# Editing a minibinder against a DsbD N-terminal domain protein

The target was the thiol:disulfide interchange protein DsbD N-terminal domain-containing protein from an Acidobacteriota bacterium.

Target sequence, possibly a single domain: MRPFAAALIVLAPAAAMAISDHFAVSAAYVPPAKPRAAASVAVTFIANDPDVKINQEPAPRLKLDPEQSVLVDRQAPPAPLKGDSAGEPKYLDPSLPVAFPVALNPKAPKGEQPVKGTVTYFYCSKREGWCKKGSSEVAFTVAVP

Starting minibinder, 73 residues: MDRTTEITIPGPAGDLEIRLRLLDDGSLEAKISVSDGYTVRPVADDNDDDPNTMTFEVKRKDGSKIRVTAELA

In silico complex, binder last:
């Protein structure tokens, strides 16, 4: 007698991705690597068009929903950025996330907590002769211990 | 649905034209039409939260720079 366990596939909700004409933008909470290190929100841009690049200067900005109370530092500047190459203008390396230092609110409710924010960023196409200032909504979950 | 504003800056290497357009996805597009005598890039300003403005640095061949803030009407 061989019991076949039916595998119940529970689809976890995927992190929401904001999609522009040229990028998908996502964010994830990264807990501190060690007890005194800062946590961060890691923002990733997934490029759909190799001619269009995200500017290192002005840097992307993250603004967390002002009504959330899970993370402090709602408008922190990003950690130092690594560029794609030398030259002007400077562009981000899209293979690397943009890290925004944050801190967990000591009074945050325990458990899985949704957080929303808006990423503002600049991107240009040199070949087509335009620049855009865009914003993308991001949503992620913070596991509060 | 598109709001547009055009800015023309005359210069010795020809005109610099910047055409702003608010796109349906909420992004602000600047189309830049320049002669070879210019380099144009966006720069940060105190009003980056304003979805209707964008500021540029315009660098000319002689190395001079001007700052241009463009705003939808």
């Amino acid at each position: 007698m061989r019991p076949f366990a039916a595998a119940l596939i529970v689809l976890a909700p995927a992190a929401a991705m904001a999609i522009s004409d040229h990028f998908a933008v996502s964010a994830a909470y990264v807990p501190p690597a060690k007890p005194r290190a800062a946590a961060s929100v890691a923002v990733t841009f997934i490029a759909n068009d190799p001619d269009v690049k995200i500017n290192q200067e002005p840097a992307p900005r993250l603004k967390l929903d002002p009504e959330q109370s899970v993370l402090v530092d709602r408008q922190a500047p990003p950690a130092p950025l690594k560029g794609d190459s030398a030259g002007e203008p400077k562009y981000l390396d899209p293979s690397l996330p943009v890290a925004f230092p944050v801190a967990l609110n000591p009074k945050a409710p325990k458990g899985e907590q949704p957080v929303k924010g808006t990423v503002t960023y600049f991107y240009c196409s040199k070949r087509e002769g335009w620049c855009k200032k865009g914003s993308s909504e991001v949503a992620f979950t913070v596991a509060v211990p | 649905m598109d709001r547009t504003t055009e800015i023309t800056i005359p210069g010795p290497a020809g005109d610099l034209e910047i055409r702003l357009r608010l796109l349906d996805d909420g992004s602000l597009e600047a189309k830049i039409s320049v002669s070879d005598g210019y380099t144009v890039r966006p720069v940060a300003d105190d009003n980056d939260d304003d979805p209707n403005t964008m500021t540029f640095e315009v660098k000319r061949k002689d190395g001079s720079k001007i700052r241009v803030t463009a705003e939808l009407a």

All structures and outcomes here were predicted by computer, and none was confirmed by experiment.

## A44P and T55V

In the starting binder, loop residue A44 lay against target P58, while T55 in strand 5 had no lasting contact. Predicted affinity was higher, and this variant became the parent, the design on which further edits were made and judged. P44 touched target E57 as well as P58, V55 stayed clear, and binder D25 no longer sat near the like-charged target D21. Proline may have stiffened the loop, though neither edit was tested alone.

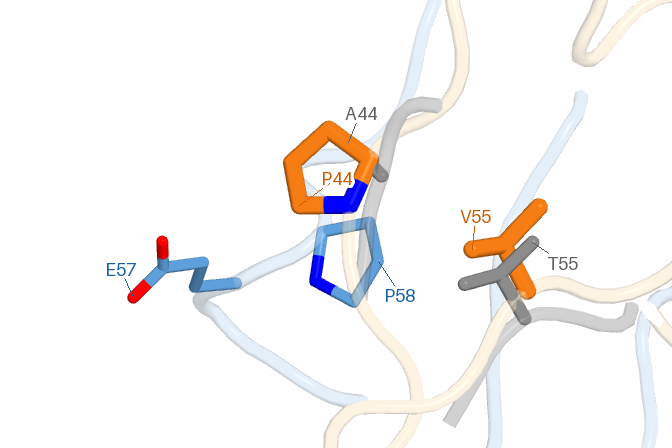
A44P and T55V with target E57 and P58; old side chains are gray, new ones orange and target residues blue. The close-ups each come from a single predicted structure, whose polar contacts are dashed; some don't hold up in repeat predictions, and the text doesn't count them.

## L28N and K31M

In binder strand 3, L28 shared a backbone hydrogen bond with target K133, and K31 rested on target W130. The variant was a far poorer predicted binder and was dropped. The binder shifted: M31 touched target M17, W130 and K132, N28 only grazed K133, and the strand lost its backbone bonds to target G129, C131 and K133. Losing this strand pairing probably accounted for the decline.

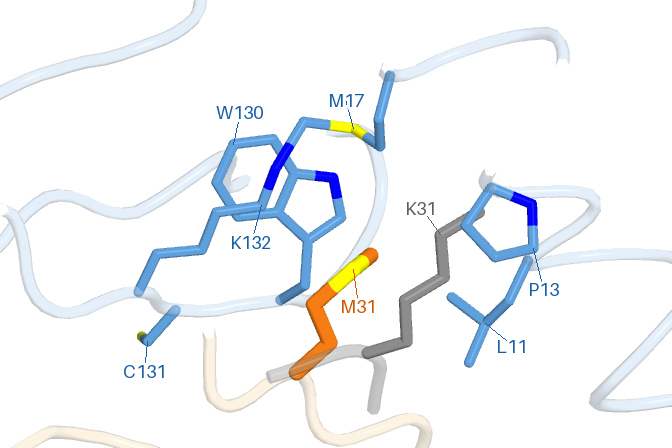
K31M near target M17, W130 and K132, with the old binder overlaid on the new pose.

## P44I and M54V

Binder P44 touched target E57 and P58, and M54 in strand 5 lay against target F122, C131, K132 and K133. Predicted affinity was much lower, so the parent stayed. No reliable binding arrangement emerged. A looser loop or valine's shorter reach could have been responsible.

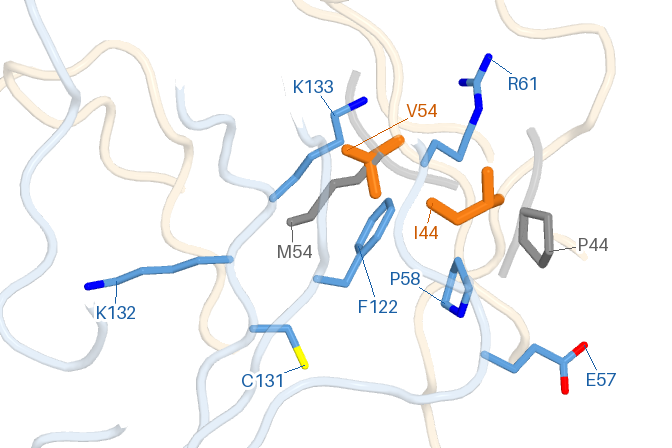
P44I and M54V overlaid on the parent's pose, near target E57, P58, F122 and K133.

## A30G and R41E

Binder A30 paired with the backbone of target C131, and R41 in strand 4 formed a salt bridge with target E57. The edits gave a much poorer predicted binder and were discarded. In a shifted pose, G30 bonded to target K133 instead, E41 only brushed target P89 and C131, and binder D49 lost its salt bridge to target R61. Glycine may have loosened the strand, and glutamate may have been repelled by E57.

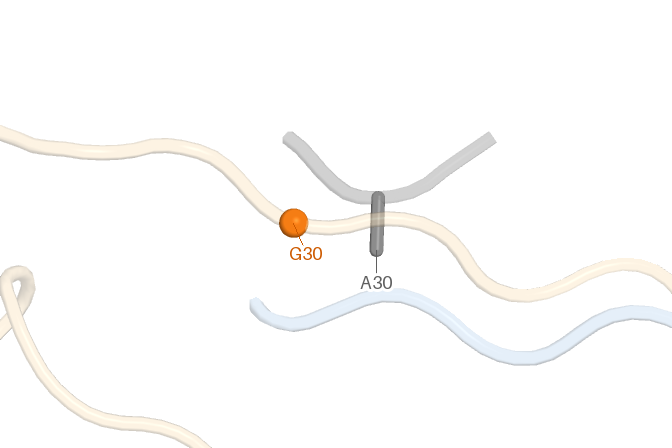
A30G, with the old binder overlaid on the new pose and no target residue close enough to draw.

## E29L, R41D, P44W and D48A

Binder E29 touched target K132, R41 paired with target E57, P44 met target E57 and P58, and loop residue D48 lay on target F122. Predicted affinity was far lower, and the parent was retained. L29 touched target W130 and K132, while W44 spread over target P58, R61, T120 and F122 and bonded to the A59 backbone. However, D41 had no steady partner and A48 made only glancing contact. These losses may have outweighed the added packing.

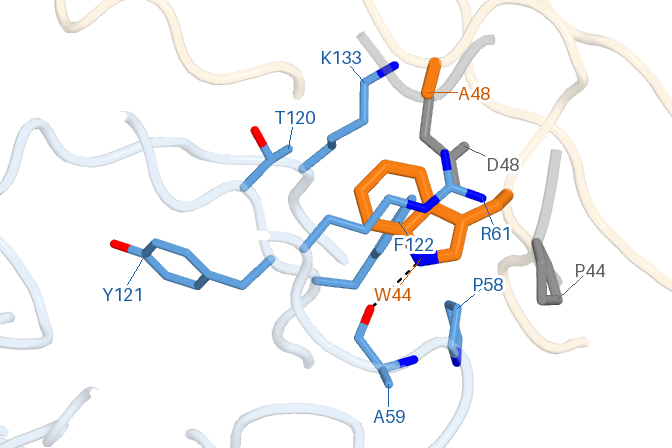
P44W and D48A near target P58, A59, R61, T120 and F122.

## E29L and D49E

Binder E29 lay against target K132, and loop residue D49 formed a salt bridge with target R61. This variant was a poorer predicted binder and was set aside. L29 still touched K132, the longer E49 switched to target K63, and binder K31 bonded to the target E128 backbone. Removing a negative charge beside K132 or redirecting the salt bridge could have been the cost.

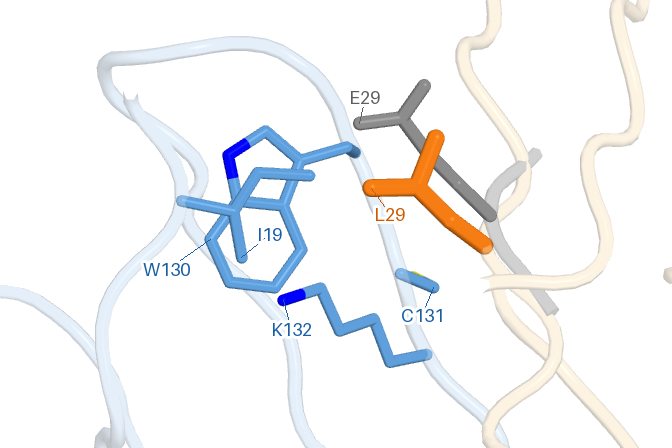
E29L near target I19, W130, C131 and K132.

## L28M, E29V, A30W and I32H

Binder L28, A30 and I32 paired with the backbones of target K133, C131 and G129, respectively, and E29 touched target K132. Predicted affinity was much lower, and none of the edits was kept. The binder could not be placed with confidence. Tryptophan may have been too bulky for position 30, although any of the edits could have disturbed the pairing.

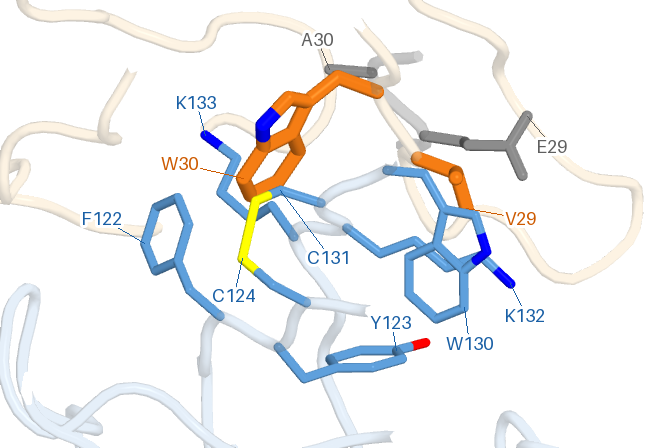
A30W and E29V overlaid on the parent's pose, near target F122, W130, C131 and K132.

## M1Q and D45S

Neither M1, at the binder's N terminus, nor loop residue D45 touched the target consistently. The variant was a better predicted binder and became the parent. Q1 and S45 also lacked steady partners, so the contacts did not explain the gain.

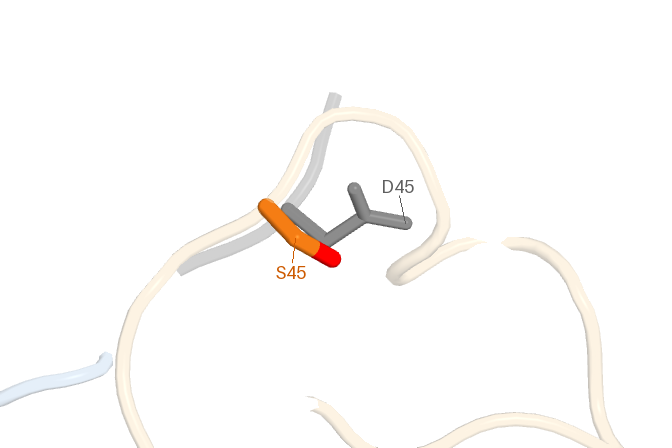
D45S, with no target residue near enough to show.

## K31Y and D48W

Binder K31 skimmed target E128, G129 and W130, while D48 rested on target F122 and bonded through its own backbone to target K133. Predicted affinity was far lower, leaving the parent in place. No dependable pose formed. The large aromatic rings may have crowded the interface, but their effects could not be separated.

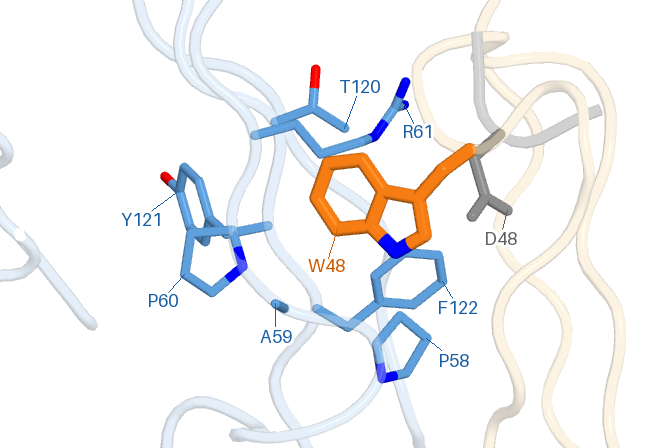
D48W overlaid on the parent's pose, near target P58, R61, T120 and F122.

## I32M and D49S

Binder I32 paired with the backbone of target G129, and D49 held the salt bridge to target R61. Predicted affinity was about the same, and the parent stayed. M32 kept the backbone bond and added packing against target G129 and W130, whereas S49 lost contact. Either the salt bridge was dispensable or the new packing offset its loss.

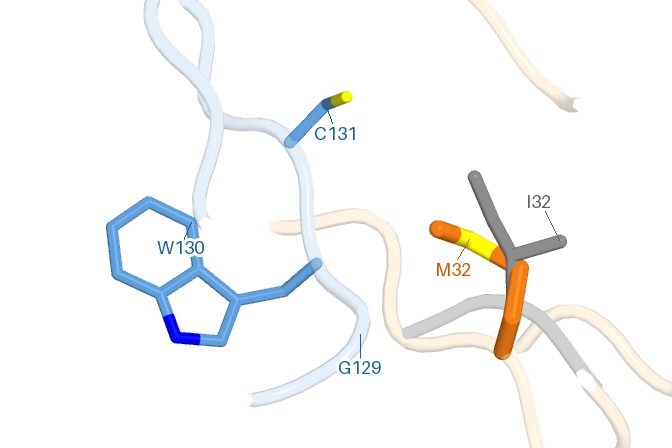
I32M beside target G129, W130 and C131.

## P42Y and D48Q

Binder P42, in strand 4, sat on a hydrophobic patch of target P58, F122, C124 and C131, and D48 contacted target F122 and K133. The result was a much poorer predicted binder, which was dropped. Its placement on the target was uncertain. Tyrosine may have been too large for the patch, though Q48 could also have contributed.

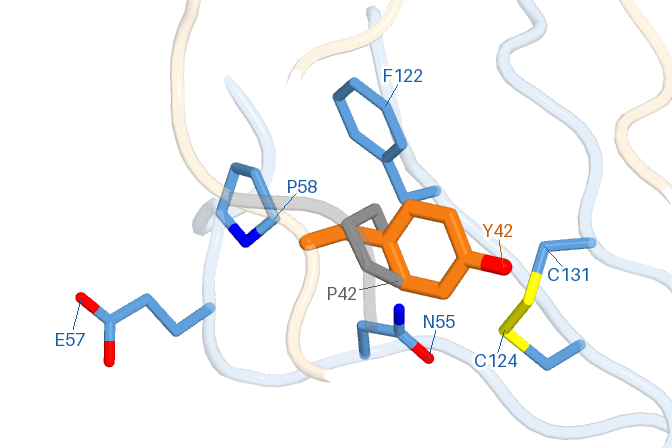
P42Y near target P58, F122, C124 and C131.

## D25S, L28M, I32L and P44Q

Binder loop residue D25 had no steady partner, L28 and I32 paired with target K133 and G129, and P44 touched target E57 and P58. Predicted affinity was much lower, so the parent remained. There was no trustworthy pose to inspect. Altering the paired strand while removing the loop proline may have destabilized the binding surface.

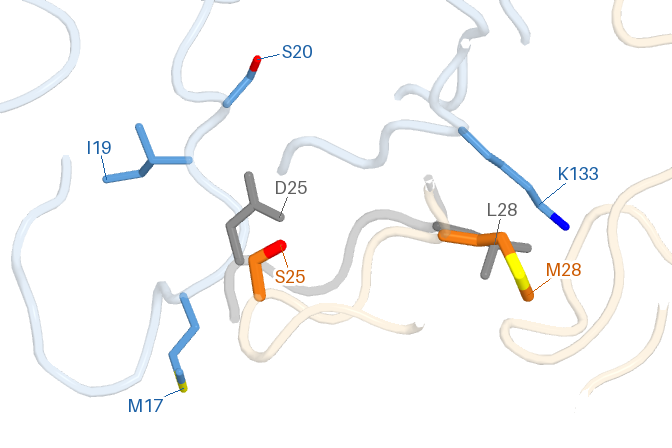
L28M and D25S near target M17, I19, S20 and K133.

## D24P, S27I, P42V and N47Y

In the binder's loops, D24 had no lasting contact and N47 grazed target K133. S27 in strand 3 brushed target Y123 and K132 through G134, and P42 occupied the hydrophobic patch. Predicted affinity was higher, and this variant became the parent.

I27 packed against target K132, V42 covered target P58, F122 and C131, and the Y47 backbone bonded to target K133, while P24 stayed clear. Packing against K133 passed from binder M54 to L28. Isoleucine and valine favor strands and may have steadied these contacts, but no single edit could be credited.

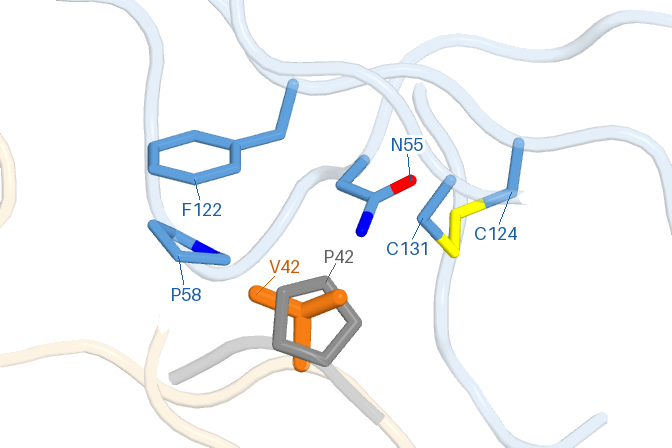
P42V near target N55, P58, F122, C124 and C131.

## L23Y, I32N, R41K and D48Y

Binder L23 in strand 2 touched target K132, I32 paired with target G129, R41 met target E57 and P89, and D48 contacted target F122 and K133. The variant was a comparable predicted binder and was not adopted.

N32 kept the backbone bond, and K41 moved its salt bridge to target E88. Y48 lay across target P58, R61, T120 and F122, adding hydrogen bonds to the target's backbone. Meanwhile, Y23 lost contact and binder Y47 lost its bond to K133, so gains and losses may have cancelled.

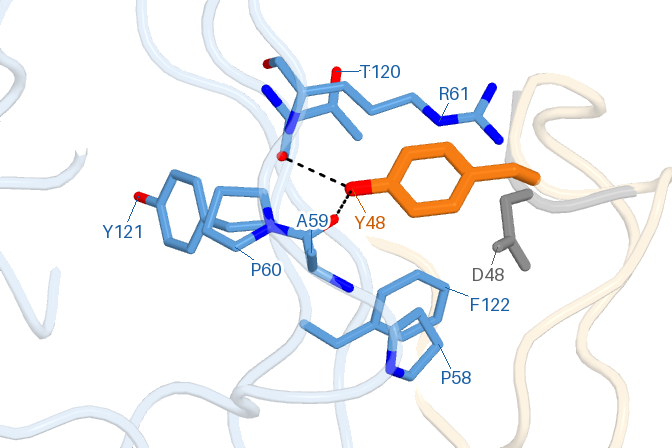
D48Y near target P58, A59, R61, T120 and F122.

## S33D and Y38F

Binder S33 in strand 3 and Y38 in strand 4 made no regular contact with the target. Predicted affinity was essentially unchanged, and the parent was kept. D33 and F38 also stayed off the interface, which probably explained the result.

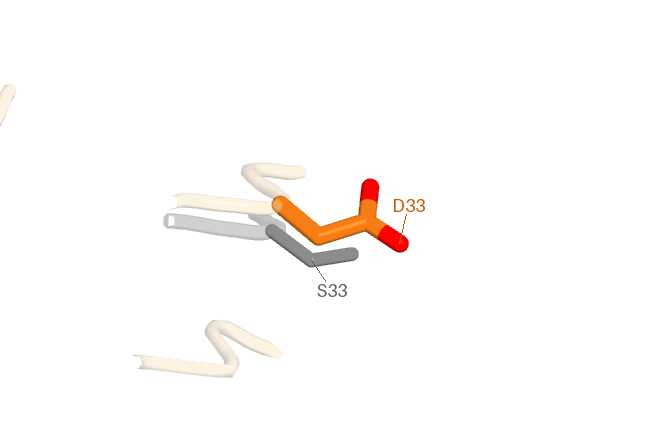
S33D, with no target residue within drawing distance.

## L28R and R41D

Binder L28 both bonded to and packed against target K133, while R41 paired with target E57 and touched P89. These edits made a far poorer predicted binder and were discarded. No convincing pose emerged. Repulsion was plausible at both sites, with arginine placed near K133 and aspartate near E57.

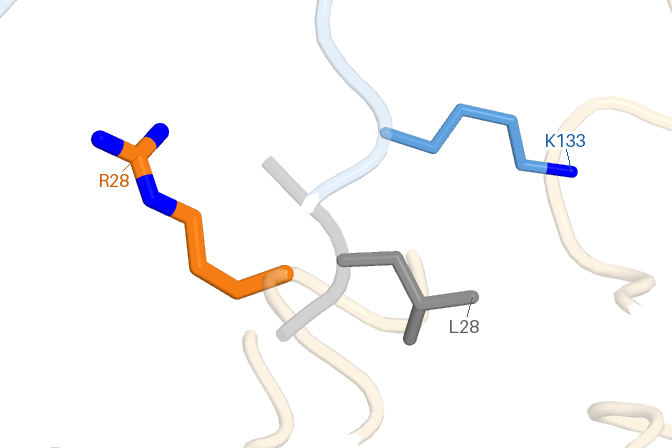
L28R overlaid on the parent's pose, beside target K133.

## T4S and V34E

Binder T4 in strand 1 and V34 in strand 3 had no steady target partners. Predicted affinity stayed about level, and the parent remained. Neither new side chain engaged the target, suggesting that these positions had little bearing on the interface.

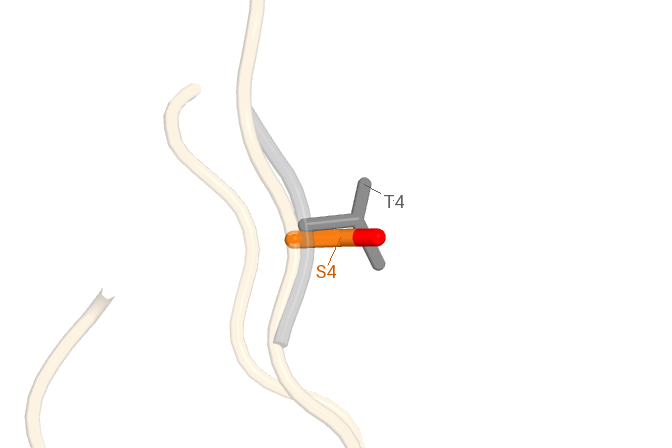
T4S, with no target residue close enough to appear.

## A13E and S33D

Binder loop residue A13 and strand residue S33 both lay outside the interface. The variant was neither a better nor a poorer predicted binder and was not carried forward. The added negative charges found no target partners, which likely kept their effect small.

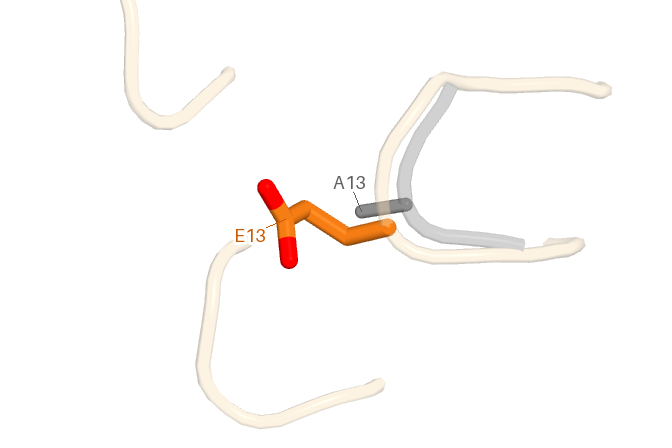
A13E, with no target residue near enough to draw.

## S33D and K65I

Like S33, binder K65 in strand 6 made no lasting target contact. Predicted affinity was similar to that of the parent, which was retained. D33 and I65 stayed clear of the target, and S33D appeared tolerated in every combination tried.

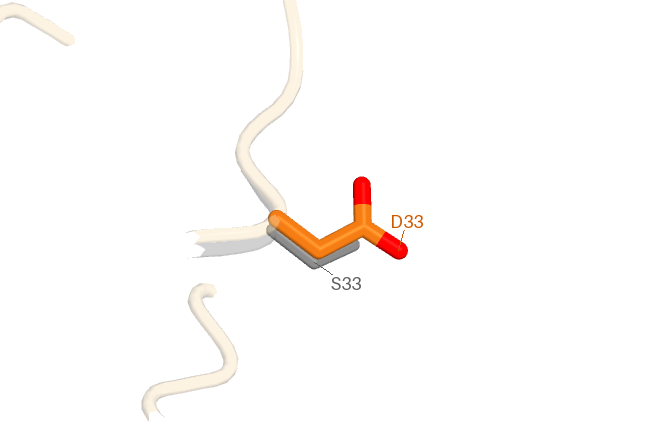
S33D, with no target residue in range.

## The resulting design

The best design came from the D24P, S27I, P42V and N47Y variant, which inherited A44P, T55V, M1Q and D45S. Its predicted affinity was far higher than that of the starting binder, and its interface was modelled with confidence.

Final sequence: QDRTTEITIPGPAGDLEIRLRLLPDGILEAKISVSDGYTVRVVPSDYDDDPNTMVFEVKRKDGSKIRVTAELA

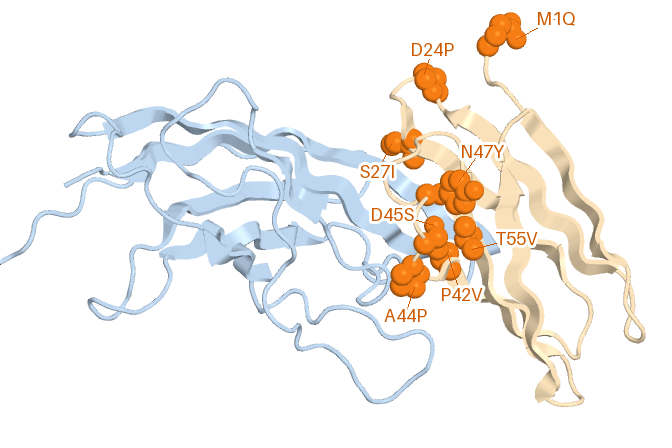
The final complex, with the target pale blue, the binder pale orange and side chains that differ from the start as orange spheres.

## What the predictions favored

The predictions favored a binder strand whose positions 28, 30 and 32 paired with the backbones of target K133, C131 and G129. Leucine at 28, glutamate at 29 and a small alanine at 30 fared best, whereas position 32 also accepted methionine or asparagine. Binder L23, I27, E29 and M54 gathered around target K132.

Alongside that strand, they favored a positive side chain at binder position 41 near target E57 or E88, a compact nonpolar one at 42 against target P58, F122 and C131, and proline at 44. The backbones of binder residues 47, 48, 50 and 53 held target K133. Position 48 accepted aspartate or tyrosine, and the salt bridge from binder D49 to target R61 appeared replaceable.

The predictions disfavored variants with an acid at binder position 41, glycine or tryptophan at 30, tyrosine at 42, or alanine, glutamine or tryptophan at 48, as well as those replacing L28, E29, K31, P44 or M54. Because every variant combined edits, these preferences remained inferences. Extra packing did not rescue predicted affinity in variants that lost the strand pairing or reversed the charge at 41.